The starting design is a nanobody (VHH) modelled against the strands and a neighbouring helix of its target, a DUF4258 domain-containing protein from the DPANN group.

Target sequence: MKIRRIIIEELAQEKILGHGLEIVEVENGMLFGNPKFLNDRYGRYLAITHHNRYITVVFEYINLDAHVITAYKSSDWQIILYKRK

Starting nanobody: EVQLVESGGGLVRAGGSLRLSCAASLRYLSGYSYVVGWFRQDPGKEREFVAAIFSPGGETSYPDSVKGRFTISKDNARNAVYLQMNNLKPEDTAVYYCAVQLMDDDYSPEYDYWGQGTQVTVSS

All three CDRs and framework Phe49 gather around target Trp77. CDR1 also meets target Asp40 and Arg41, while binder Phe54 and Tyr107 lie across the strands. Numbering runs sequentially along each chain, without an antibody scheme. The structures, and every verdict on binding, are computed rather than measured. Each trial alters the best design so far, called the parent.

## Trial 1

Binder Gly31 and Thr60 hydrogen-bond through their backbones to target Arg41 and Arg84 respectively, Ala52 touches target Trp77, and Pro109 rests against target Tyr72. What do G31D, A52G, T60H and P109V do together?

They are predicted to be harmful. His60 keeps its backbone bond and Val109 adds target Ser75, but Asp31 and Gly52 make no lasting contact, and binder Ser61 shifts its packing from target Trp77 to Ile80. A looser hold on Trp77 may matter, though no single replacement can be blamed.

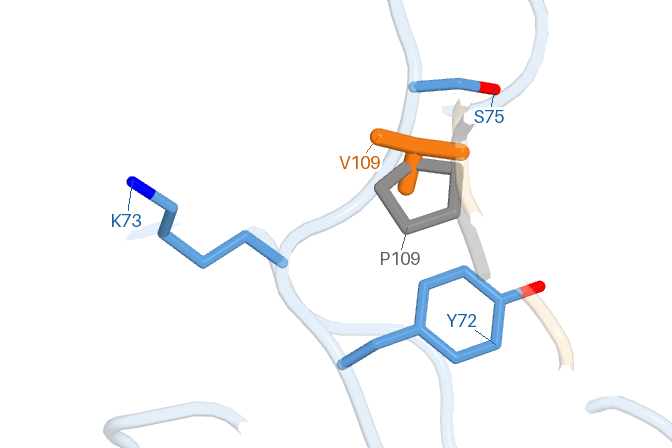
P109V beside target Tyr72, Lys73 and Ser75, with the old side chain gray, the new one orange and target residues blue. Here and below, any dashes link polar atoms that lie close in one sampled model; the text follows the consensus of the predictions, so the two can differ.

## Trial 2

What if P109L alone replaces the proline against target Tyr72?

The modelled interface deteriorates. Leucine still touches Tyr72, but binder Asp105 loses its backbone hydrogen bond to target Lys15, suggesting that the larger residue shifts CDR3.

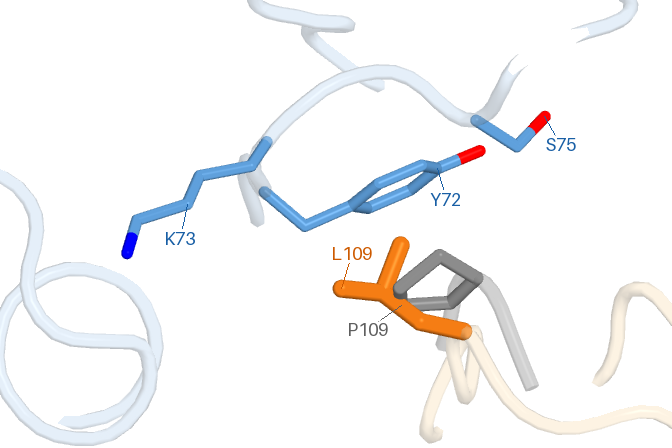
P109L with target Tyr72, Lys73 and Ser75.

## Trial 3

How does a flexible methionine, P109M, fare at that same contact with target Tyr72?

It is also predicted to be harmful. Met109 reaches target Tyr72 and Lys73, while binder Met103 takes over from Tyr107 against target Leu46. Extra bulk again seems to rearrange the loop, and the added contact does not compensate.

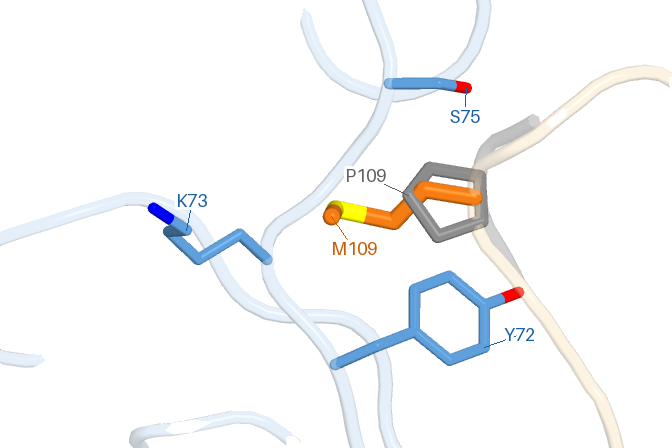
P109M near target Tyr72, Lys73 and Ser75.

## Trial 4

Ser61 in CDR2 lies against target Trp77 and hydrogen-bonds to its backbone. What comes of S61R?

The replacement is predicted to be severely damaging, and the nanobody can no longer be placed reliably. Arginine is probably too long for a spot where a small hydroxyl approaches the target's main chain.

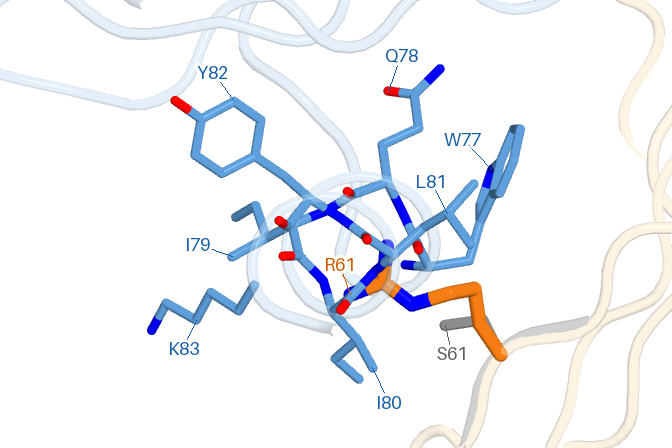
S61R laid onto the parent's pose, near target Trp77, Ile80 and Leu81.

## Trial 5

Next door, binder Thr60 bonds to target Arg84 through its backbone. What happens with T60G?

The modelled interface deteriorates sharply, leaving no trustworthy pose. Glycine could make the same bond, so the contacts do not explain this. Its flexibility may loosen this stretch of CDR2.

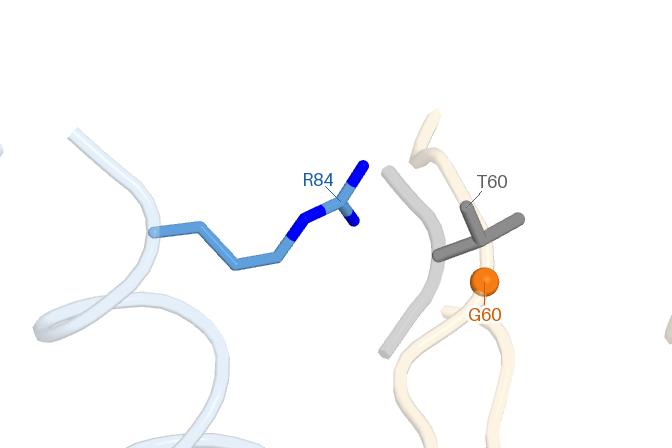
T60G beside target Arg84.

## Trial 6

Binder Ser33 and Tyr107 hydrogen-bond to target Asp40, and Tyr107 also covers target Leu46, Val58, Thr70 and Tyr72. Binder Val35 touches target Trp77, to which binder Gln101 hydrogen-bonds. How do S33Q, V35W, Q101S and Y107K fare?

The set is predicted to be very harmful, and no dependable complex emerges. Losing the tyrosine's broad aromatic contact or crowding Trp77 could each contribute, but their effects cannot be separated.

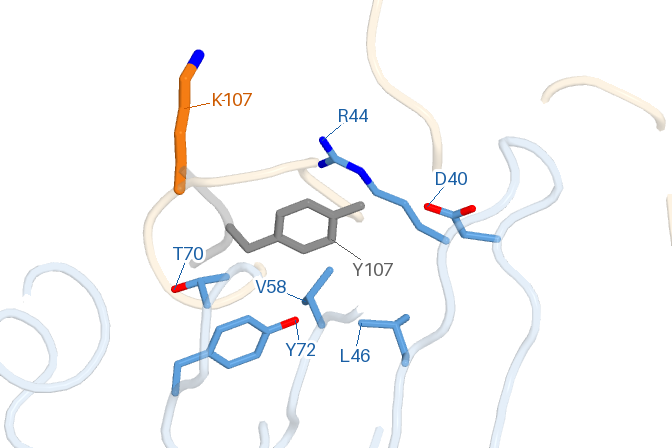
Y107K among target Asp40, Leu46, Val58, Thr70 and Tyr72.

## Trial 7

The methyl group of Ala52, in CDR2, meets target Trp77. What does A52R do?

It is predicted to be highly damaging, with the nanobody's position left uncertain. There is probably little room beside the indole ring for a long, charged side chain.

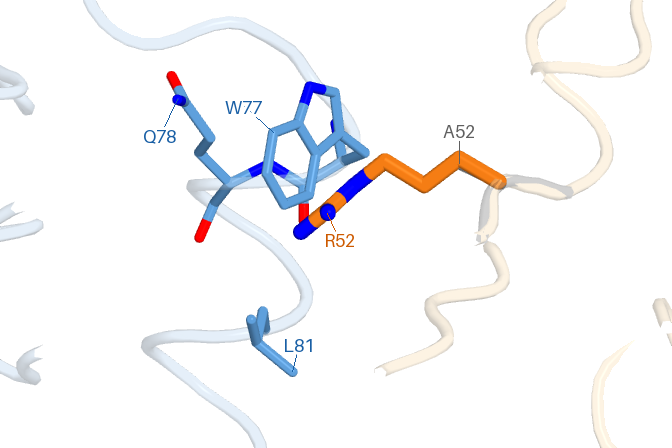
A52R laid onto the parent's pose, with target Trp77, Gln78 and Leu81.

## Trial 8

Val35 in CDR1 also leans on target Trp77. What follows from V35A?

The modelled interface improves, and this variant becomes the parent. Alanine still touches Trp77. Binder Gln101 gains a hydrogen bond to target Ser75, and binder Tyr107 settles against target Asp40 and bonds to target Arg44, although binder Asp105 loses its backbone bond to target Lys15. The smaller side chain plausibly lets its neighbours seat more closely.

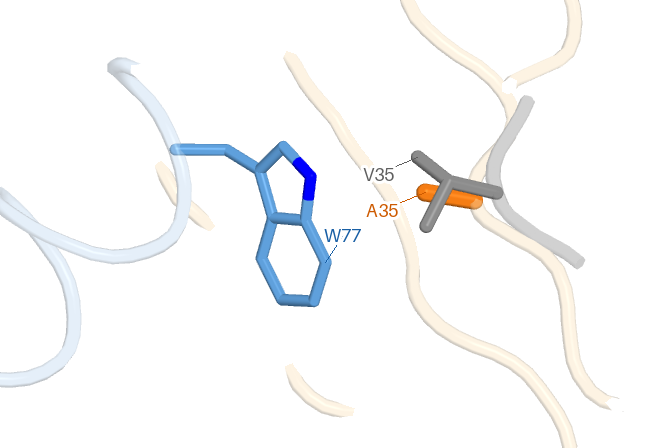
V35A against target Trp77.

## Trial 9

In CDR3, Gln101 hydrogen-bonds to target Ser75 and Trp77, Met103 rests on that tryptophan, Tyr111 grazes it, and Glu110 has no regular partner. What is the effect of Q101P, M103F, E110K and Y111F?

Together they are predicted to be severely damaging, and the binding arrangement is unresolved. Proline is a reasonable suspect, since it removes glutamine's amide and constrains the backbone, but the trial does not isolate it.

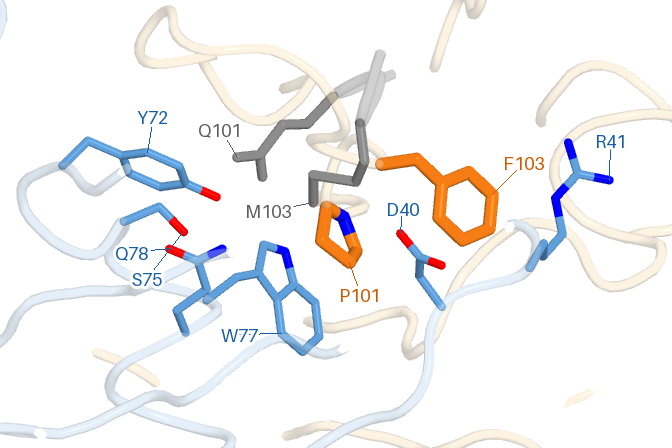
M103F and Q101P near target Arg41, Ser75 and Trp77.

## Trial 10

Phe54 in CDR2 spans target Leu38, Leu46 and Trp77. How does the design respond to F54P?

The modelled interface deteriorates greatly, with no credible placement. Proline probably cannot cover this hydrophobic patch as an aromatic ring does, and it may distort the loop.

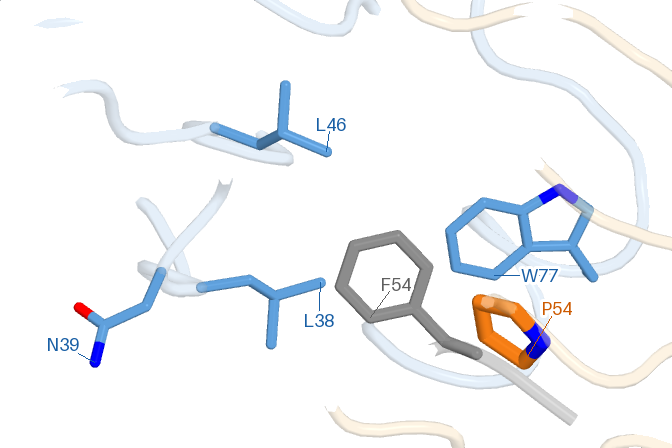
F54P with target Leu38, Leu46 and Trp77.

## Trial 11

Binder Phe54 covers that patch, Pro56 brushes target Asn39 and Asp40, and Asp105 forms salt bridges with target Arg41 and Arg44. Binder Pro109 touches target Tyr72 and bonds through its backbone to target Ser75. What do F54Y, P56I, D105E and P109G bring?

The combination is predicted to be advantageous, and all four pass into the new parent. Tyr54 keeps the hydrophobic contacts and adds hydrogen bonds to target Asp40 and the Asn39 backbone. Ile56 lies along target Asn39, Asp40 and Arg41, while Glu105 pairs with target Lys15 and Arg44 and touches target Ile69. Gly109 only skims the surface, and binder Ser33 and Tyr107 give up some contact with Asp40. The CDR2 gains may outweigh these losses, but the credit belongs to the set.

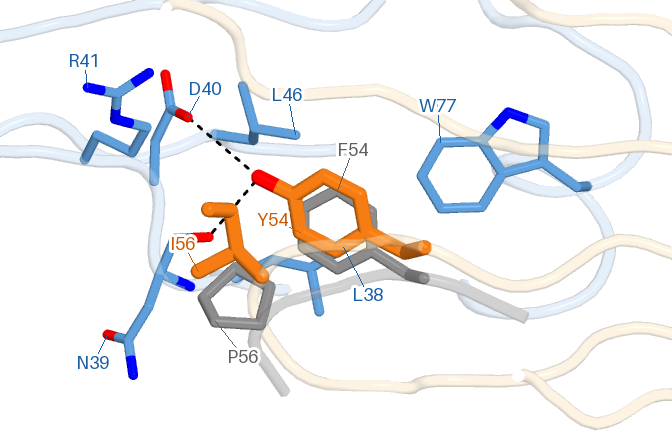
F54Y and P56I with target Leu38, Asn39, Asp40, Arg41, Leu46 and Trp77.

## Trial 12

Binder Ser33 and Tyr54 both bond to target Asp40, Tyr32 grazes target Arg41, and Gly109 skims target Tyr72 and Ser75. What results from Y32R, S33D, Y54M and G109Y?

They are predicted to be very harmful, and no pose can be trusted. Asp40 would lose hydroxyl partners and face a negative charge, a plausible cause, though bulk at binder position 109 could also contribute.

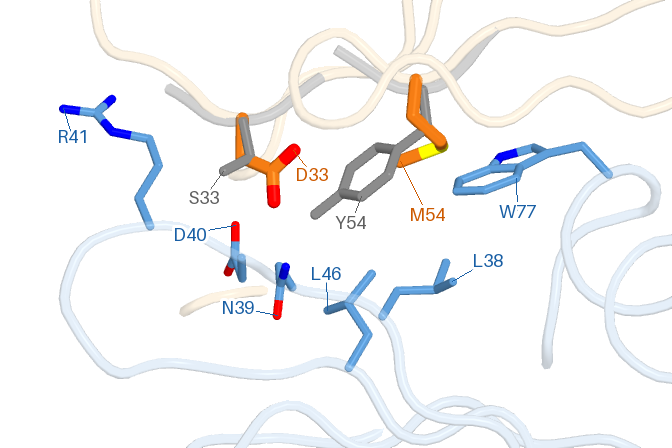
Y54M and S33D laid onto the parent's pose, near target Asn39, Asp40 and Trp77.

## Trial 13

Binder Tyr54 covers target Leu38, Leu46 and Trp77 while bonding to target Asn39 and Asp40. How does Y54R fare?

Arginine is predicted to be highly damaging, leaving the complex poorly defined. It could in principle pair with Asp40, but is probably a poor substitute for a ring on the hydrophobic patch.

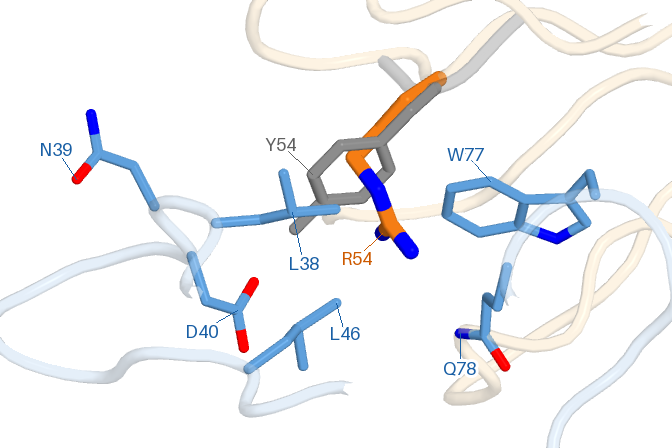
Y54R laid onto the parent's pose, with target Leu38, Asp40, Leu46 and Trp77.

## Trial 14

What does S33D do alone, where the binder's serine hydrogen-bonds to target Asp40?

The modelled interface deteriorates sharply. Asp33 sits against Asp40, bringing like charges together. Farther away, binder Glu59 loses target Leu38 and Leu81, and binder Ser61 loses target Ile80. Repulsion in place of a hydrogen bond probably unsettles the wider fit.

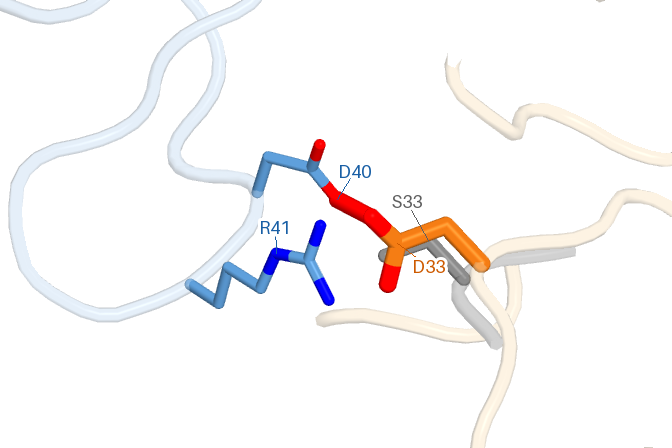
S33D beside target Asp40 and Arg41.

## Trial 15

Glu105 in CDR3 forms salt bridges with target Lys15 and Arg44 and touches target Ile69. What happens when E105R reverses its charge?

The reversal is predicted to be tolerated, with essentially no change, and the parent is kept. Arg105 makes no persistent contact. The lost bridges apparently add little, perhaps because water competes for them and arginine can turn away.

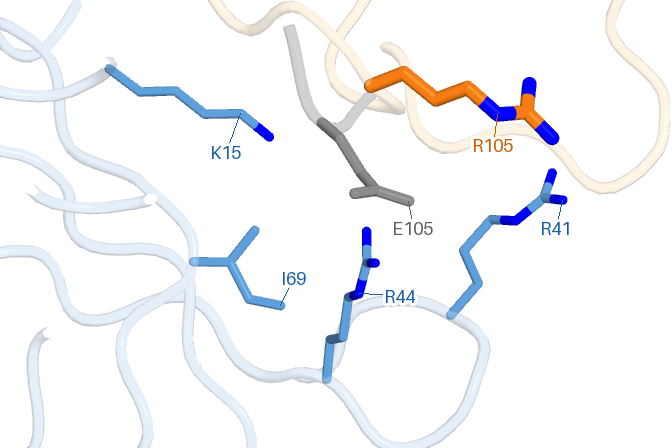
E105R with target Lys15, Arg41, Arg44 and Ile69.

## Trial 16

Met103 in CDR3 lies against target Leu46 and Trp77. What does M103F do alone?

It is predicted to be helpful and is carried forward. Phe103 keeps the Trp77 contact, gives up Leu46, and gains a backbone hydrogen bond to target Arg41. A rigid ring may fit the tryptophan better and steady the loop. The setback in trial 9 therefore probably arose from the other replacements or their combination with this one.

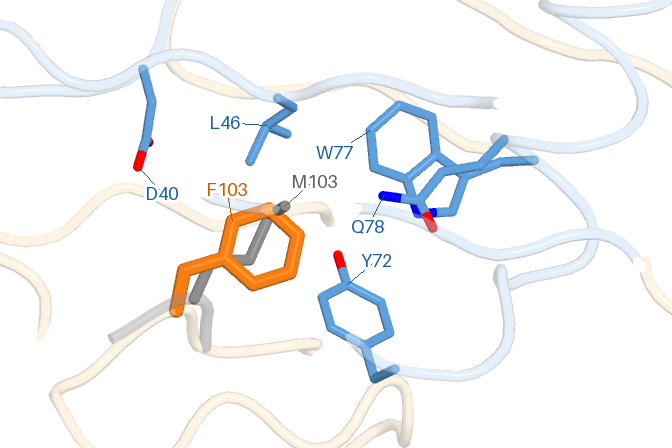
M103F among target Asp40, Leu46, Tyr72 and Trp77.

## The resulting design

The best design carries V35A, F54Y, P56I, M103F, D105E and P109G. It is predicted to be far better than the start, with a confidently modelled interface.

Final nanobody: EVQLVESGGGLVRAGGSLRLSCAASLRYLSGYSYAVGWFRQDPGKEREFVAAIYSIGGETSYPDSVKGRFTISKDNARNAVYLQMNNLKPEDTAVYYCAVQLFDEDYSGEYDYWGQGTQVTVSS

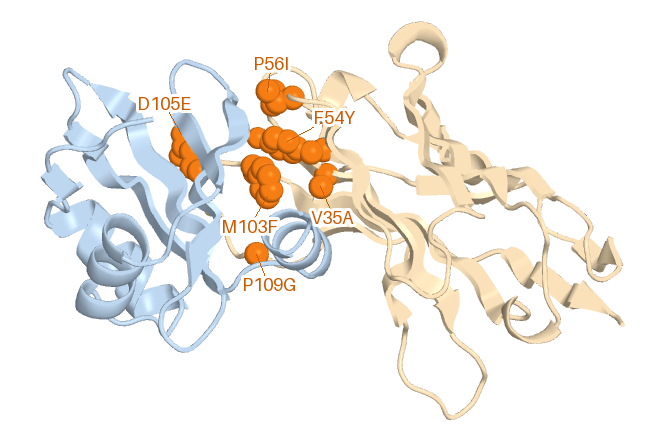
The whole final complex, target pale blue and binder pale orange, with side chains that differ from the start as orange spheres.

The predictions favor a close enclosure of target Trp77: small binder residues at 35, 52 and 61, aromatic rings at 49 and 103, and Gln101 hydrogen-bonding to target Ser75 and Trp77. Across the strands, they favor binder Tyr54 and Tyr107, which cover hydrophobic surface and join Ser33 in bonding to target Asp40, with binder Ile56 alongside. Support is most direct for Ala35 and Phe103. Phe49 is never varied, and positions 56, 101 and 107 change only in groups.

The predictions disfavor arginine at binder positions 52, 54 and 61, proline at 54, aspartate at 33, glycine at 60, and leucine or methionine at 109. Charge at 105 appears to matter little compared with a snug fit around target Trp77 and neutral hydrogen-bond donors facing target Asp40.